Researcher: The target is an acyl carrier protein: MQAVRAAVLKRMRVGVTAPWVQAPVVTNASRLFSAEAHGTYLDKHVVTDRVLSVVKKMQKVDSAKVTPNAHFQNDLGLDSLDTVEVVMAFEEEFAIEIPDADADKITSCADAIEYIASQPRAK

The starting binder is a nanobody: QLQLVESGGGLVQAGGSMRLSCAASRNIYGYVMGWHRQAPGKQRELVAKIARGVTKYADSVKGRFTISRDNTKNTVYLQMNSLKVEDTAVYYCAATNPKTGEYYWGQGTQVTVSS

How does it sit on the target?

Modeller: The structures and binding changes here are all computed, not measured. Numbering runs sequentially along each chain, with no antibody scheme. The nanobody lies along an acidic, largely helical stretch of the target. Binder V32, A51, V54 and P98 cover a hydrophobic strip formed by target L81, V84 and M88. Around it, binder K49, R52, K56 and K99 form salt bridges with target E85, E91, D79 and E93 respectively, and binder N97 hydrogen-bonds to target E92. This is the working design, replaced only when a variant improves on it.

Researcher: Does K to L at position 99 reduce binding to the target?

Modeller: No, it increases predicted binding, and the mutation is kept. This CDR3 residue gives up its salt bridge to target E93, but still lies against target A89, E92 and E93 and now reaches the target's V54. Nonpolar contact seems to be worth more here than an exposed charge pair.

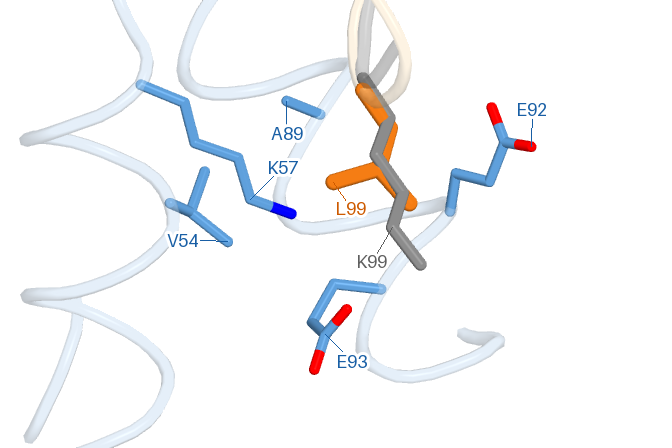
K to L at position 99, with the old side chain gray, the new one orange, and target V54, K57, A89, E92 and E93 blue. In every panel, a dashed line is a polar contact in that particular model; the discussion ignores those that don't recur across predictions.

Researcher: With I to V at position 50 and N to Y at position 97, would binding suffer?

Modeller: Yes, it is expected to suffer. Binder residue 50 only grazes target L81 either way, while the tyrosine keeps the hydrogen bond to target E92 and leans against it. Elsewhere, binder A51 loses target V84 and binder L99 loses target V54. That loosening may be the cost, though it can't be assigned to either mutation.

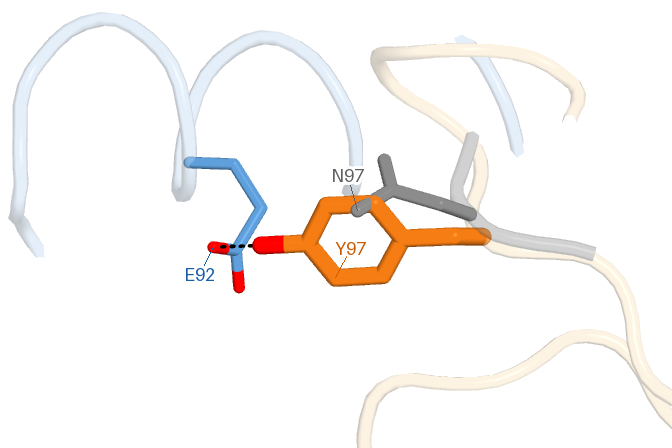
N to Y at position 97, beside target E92.

Researcher: Does the design with Y to R at position 29 and T to R at position 96 bind less well than the working design?

Modeller: No, it is predicted to bind better, so both mutations carry forward. Binder Y29 hardly reached the target, and T96 had no lasting contact. Now binder R29 pairs with target E91 and rests against target E97, while binder R96 pairs with target E85. Positive charge plausibly suits these acidic surroundings, though the arginines' separate contributions are unknown.

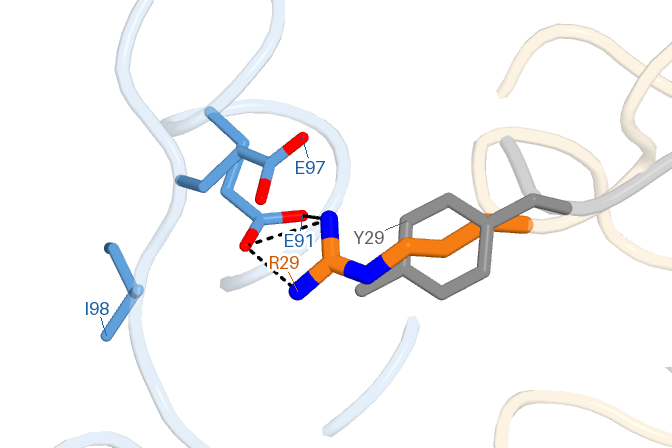
Y to R at position 29, with target E91, E97 and I98.

Researcher: Tell me what R to T at position 29, Y to A at position 31, R to S at position 52 and L to I at position 99 do to affinity.

Modeller: They lower predicted affinity sharply, and no reliable pose emerges. In the working design, binder R29 and R52 both bridge to target E91, and R52 also engages target V84, M88, I98 and D100. Short, neutral side chains probably cannot replace that reach, but the cause isn't isolated.

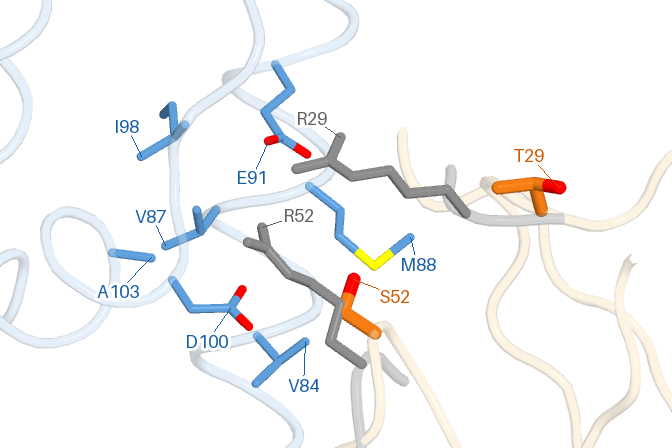
R to S at position 52 and R to T at position 29, with target V84, M88, E91 and D100.

Researcher: Does A to V at position 51 reduce binding?

Modeller: Yes, modelled binding falls a long way. The alanine touched target M88, and valine adds target L81, V84 and E85. But binder V54 comes off target S80 and V84, and binder K56 loses its salt bridge to target D79. The branched side chain appears to wedge the rest of CDR2 away, so extra local contact can weaken an interface.

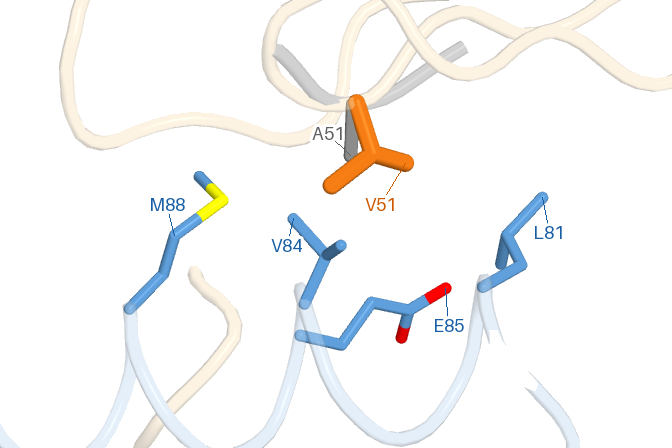
A to V at position 51, among target L81, V84, E85 and M88.

Researcher: With Y to H at position 31 and R to S at position 52, would binding suffer?

Modeller: Yes, it is predicted to suffer badly. Binder residue 31 only brushes target M88 before and after. At position 52, arginine covered target V84 and M88, bridged to E91 and D100, and hydrogen-bonded to the target backbone at I98, whereas serine scarcely reaches the surface. That loss is the likelier explanation, though the mutations come together.

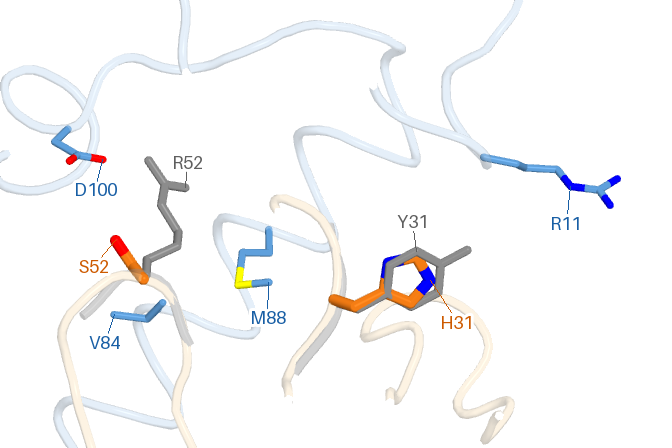
R to S at position 52 and Y to H at position 31, with the old binder laid onto the new pose near target V84, M88 and D100.

Researcher: Does the design with N to S at position 97 and L to K at position 99 bind less well?

Modeller: Yes, less well in the prediction. Serine hydrogen-bonds to target E92, and lysine restores the salt bridge to target E93 while losing target V54. This agrees with the earlier preference for leucine, although serine may contribute.

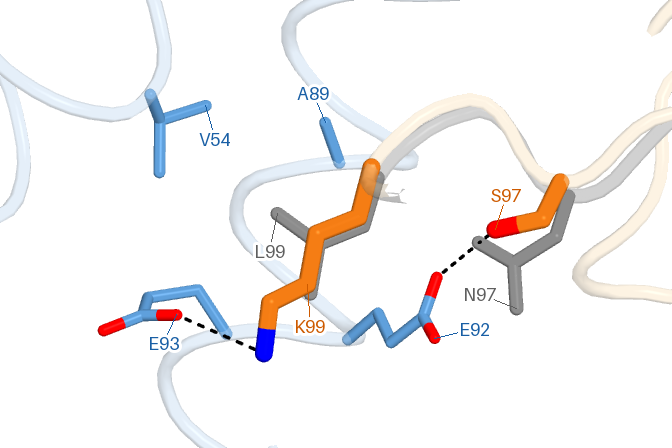
L to K at position 99 and N to S at position 97, with target V54, A89, E92 and E93.

Researcher: What do A to L at position 51 and R to Y at position 52 do to affinity?

Modeller: They lower computed affinity greatly, leaving the binder's placement uncertain. Leucine may crowd the spot by target M88 where even valine fared poorly, and tyrosine cannot supply arginine's salt bridges to target E91 and D100.

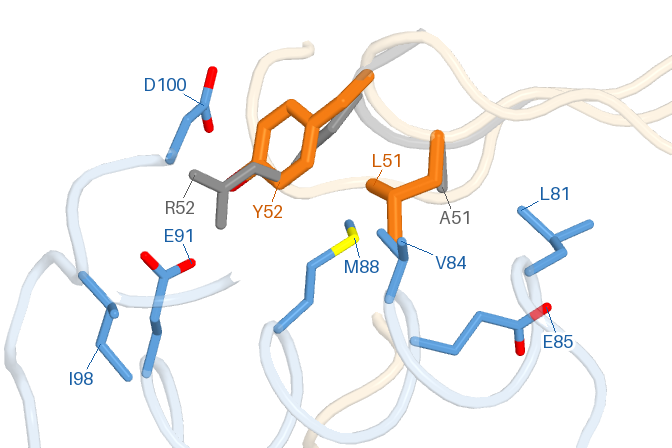
R to Y at position 52 and A to L at position 51, laid onto the earlier pose near target V84, M88, E91 and D100.

Researcher: Do R to L at position 29, Y to F at position 31, R to W at position 52 and R to H at position 96 reduce binding?

Modeller: Yes, predicted binding drops steeply, and the nanobody sits differently. Binder L29 and F31 make no stable contact, W52 lies over target L81, V84 and E85, and binder H96 hydrogen-bonds to target D100. The arginines' salt bridges to target E85, E91 and D100 are gone, which suggests that together they helped orient the binder.

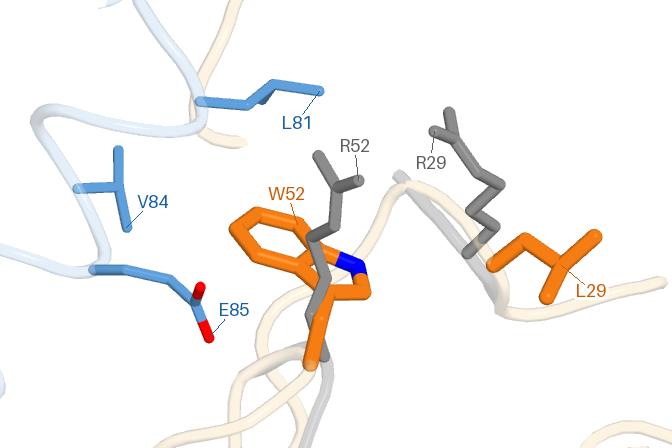
R to W at position 52 and R to L at position 29, with the old binder laid onto the new pose near target L81, V84 and E85.

Researcher: With G to L at position 30, Y to H at position 31, R to E at position 96 and L to E at position 99, would binding suffer?

Modeller: Yes, severely, according to the prediction. Binder L30 gains contact with target E91, and residue 31 remains marginal. But binder residue 96 loses its salt bridge to target E85, and binder E99 puts negative charge beside target E92 and E93. Repulsion from this acidic face is a plausible cause.

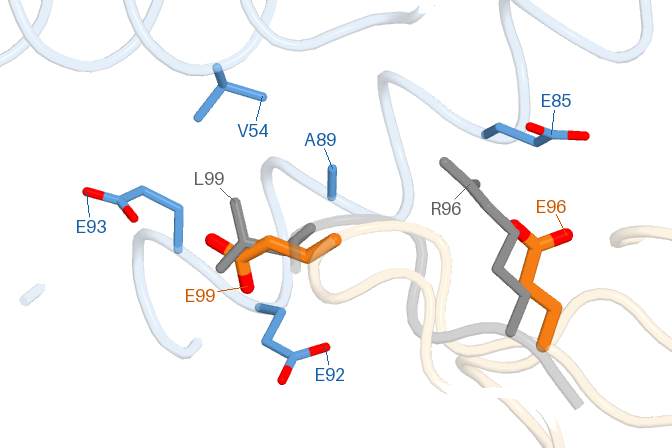
L to E at position 99 and R to E at position 96, with target V54, E85, A89, E92 and E93.

Researcher: Does the design with G to S at position 30 bind less well?

Modeller: No, it is expected to bind about as well. Either residue merely skims target M88, so a small side chain seems to change little. The working design keeps glycine.

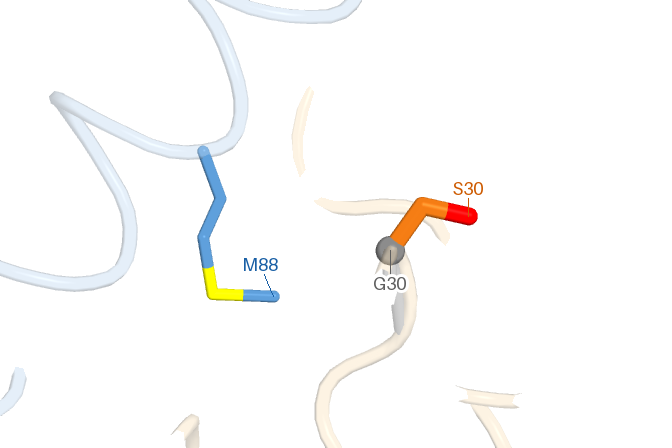
G to S at position 30, near target M88.

Researcher: Tell me what G to K at position 30, V to I at position 32, R to W at position 52 and T to A at position 55 do to affinity.

Modeller: They raise predicted affinity, and all join the working design. Tryptophan gives up arginine's salt bridges but spreads across target V84, V87, M88, E91 and A103. Isoleucine keeps target E85 and adds M88, which binder A51 releases. Binder K30 is only lightly involved, and residue 55 stays clear. Broader hydrophobic coverage probably helps, though no mutation is isolated. Unlike the earlier tryptophan design, this one retains binder R29 and R96, which may hold the orientation.

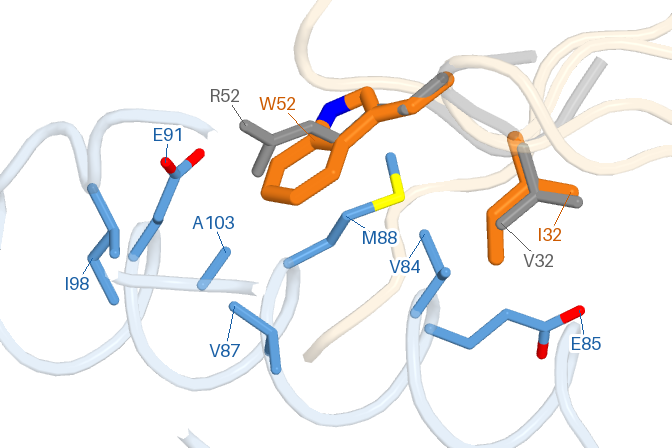
R to W at position 52 and V to I at position 32, with target V84, E85, V87, M88, E91 and A103.

Researcher: Do Y to F at position 31 and W to F at position 52 reduce binding?

Modeller: Yes, they reduce modelled binding. Binder residue 31 still just grazes target M88. The smaller ring at position 52 keeps target V84 and M88 but loses V87, E91 and A103, suggesting that tryptophan's breadth matters. Binder R29 also loses a hydrogen bond to the target backbone at I98, and binder K56 ends up near the similarly charged target K60.

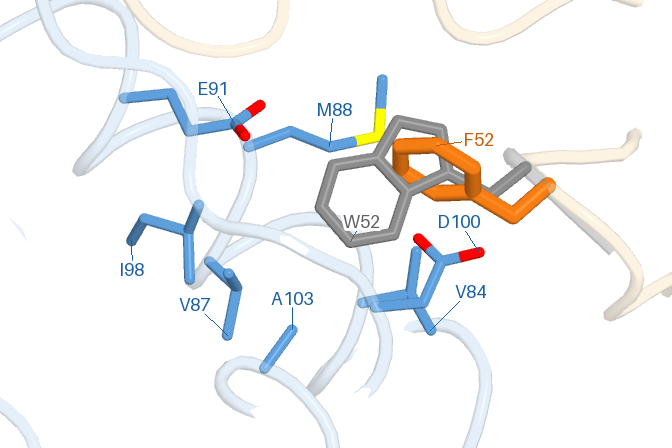
W to F at position 52, with target V84, V87, M88, E91 and A103.

Researcher: With R to K at position 29, A to V at position 51, W to I at position 52 and R to N at position 96, would binding suffer?

Modeller: Yes, a large loss is predicted, with no dependable pose to explain it. The design removes the broad ring and the charge facing target E85, and includes the valine that fared badly alone. Any of these could contribute, so it says little about lysine at position 29.

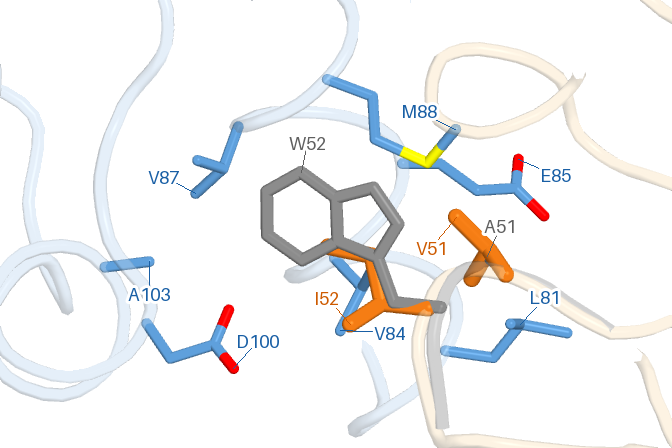
W to I at position 52 and A to V at position 51, laid onto the earlier pose near target L81, V84, V87 and M88.

Researcher: Does the design with K to I at position 30, K to Y at position 49, K to V at position 56 and L to Y at position 99 bind less well?

Modeller: Yes, far less well by prediction, and its position on the target is unresolved. Binder K49 and K56 lay against target L81 while pairing with target E85 and D79. Losing those charges may matter, as may fitting a bulkier ring where leucine met target V54 and A89.

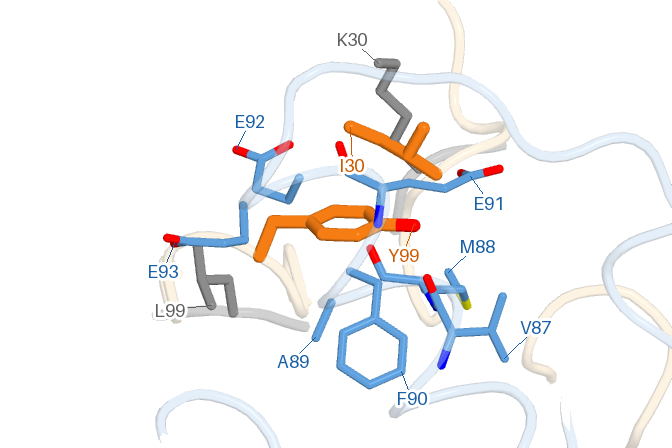
L to Y at position 99 and K to I at position 30, laid onto the earlier pose near target M88, A89, E92 and E93.

Researcher: What does N to G at position 97 do to affinity?

Modeller: It leaves computed affinity about unchanged. The hydrogen bond to target E92 disappears and apparently adds little, perhaps because water can satisfy the same groups. The working design keeps asparagine.

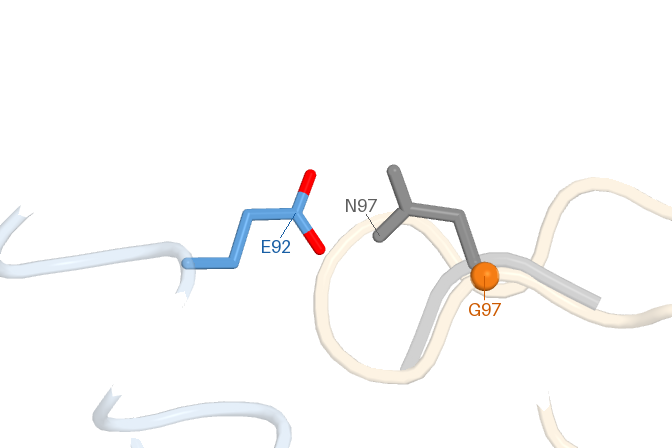
N to G at position 97, beside target E92.

Researcher: Do R to K at position 29, A to L at position 51, V to F at position 54 and K to N at position 56 reduce binding?

Modeller: Yes, predicted binding is much weaker, and the new contacts can't be read with confidence. Binder A51 sat against target V84, and binder V54 against target S80, L81 and V84, so enlarging both may crowd the helix. Asparagine also lacks the charge that paired with target D79.

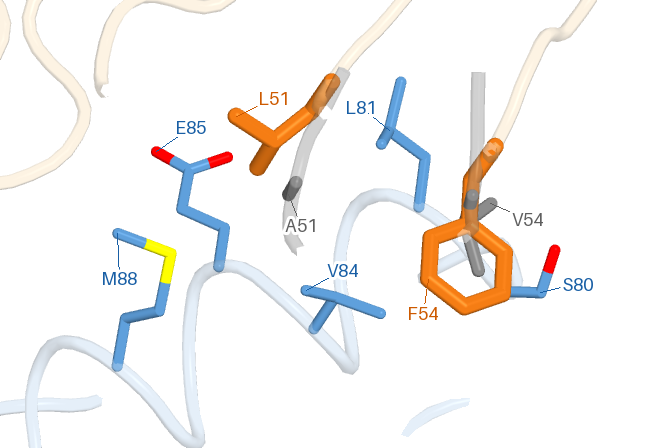
V to F at position 54 and A to L at position 51, with target S80, L81, V84, E85 and M88.

Researcher: With I to Y at position 32 and K to N at position 49, would binding suffer?

Modeller: Yes, it is expected to suffer heavily, and no convincing pose appears. Tyrosine may be too large for isoleucine's place against target E85 and M88, while asparagine cannot keep lysine's salt bridge to target E85. Either or both could be responsible.

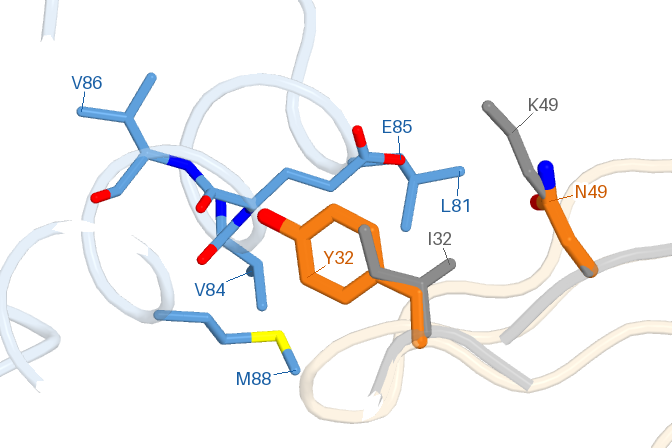
I to Y at position 32 and K to N at position 49, laid onto the earlier pose near target L81, E85 and M88.

Researcher: Which design is best overall?

Modeller: The one carrying Y to R at position 29, G to K at position 30, V to I at position 32, R to W at position 52, T to A at position 55, T to R at position 96 and K to L at position 99. It is predicted to bind far better than the start, with a confidently modelled interface.

Its sequence is: QLQLVESGGGLVQAGGSMRLSCAASRNIRKYIMGWHRQAPGKQRELVAKIAWGVAKYADSVKGRFTISRDNTKNTVYLQMNSLKVEDTAVYYCAARNPLTGEYYWGQGTQVTVSS

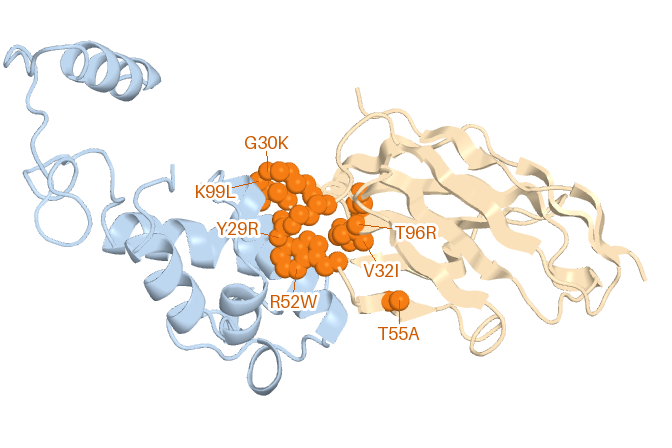
The whole final complex, with the target pale blue, the binder pale orange and side chains that differ from the start as orange spheres.

Researcher: What does this target want from a binder?

Modeller: The predictions favor close hydrophobic packing surrounded by positive charge. In the preferred combination, the binder's broad W52 covers target V84, V87, M88 and A103, binder I32 and P98 meet target M88, and binder L99 reaches target V54 and A89. Compact side chains at binder positions 51 and 54 appear to let CDR2 lie close to the helix. Long basic side chains meet the acids: binder R29 pairs with target E91 and E97, binder K49 and R96 with target E85, and binder K56 with target D79. Most of these preferences are inferred from grouped mutations, while leucine at 99 and alanine at 51 have support from single ones.

The predictions tolerate serine for glycine at binder position 30 and glycine at 97. They disfavor enlarging residue 51, and designs that shrink residue 52, strip away the basic residues at 29, 49, 56 and 96, or bring negative charge to this acidic face.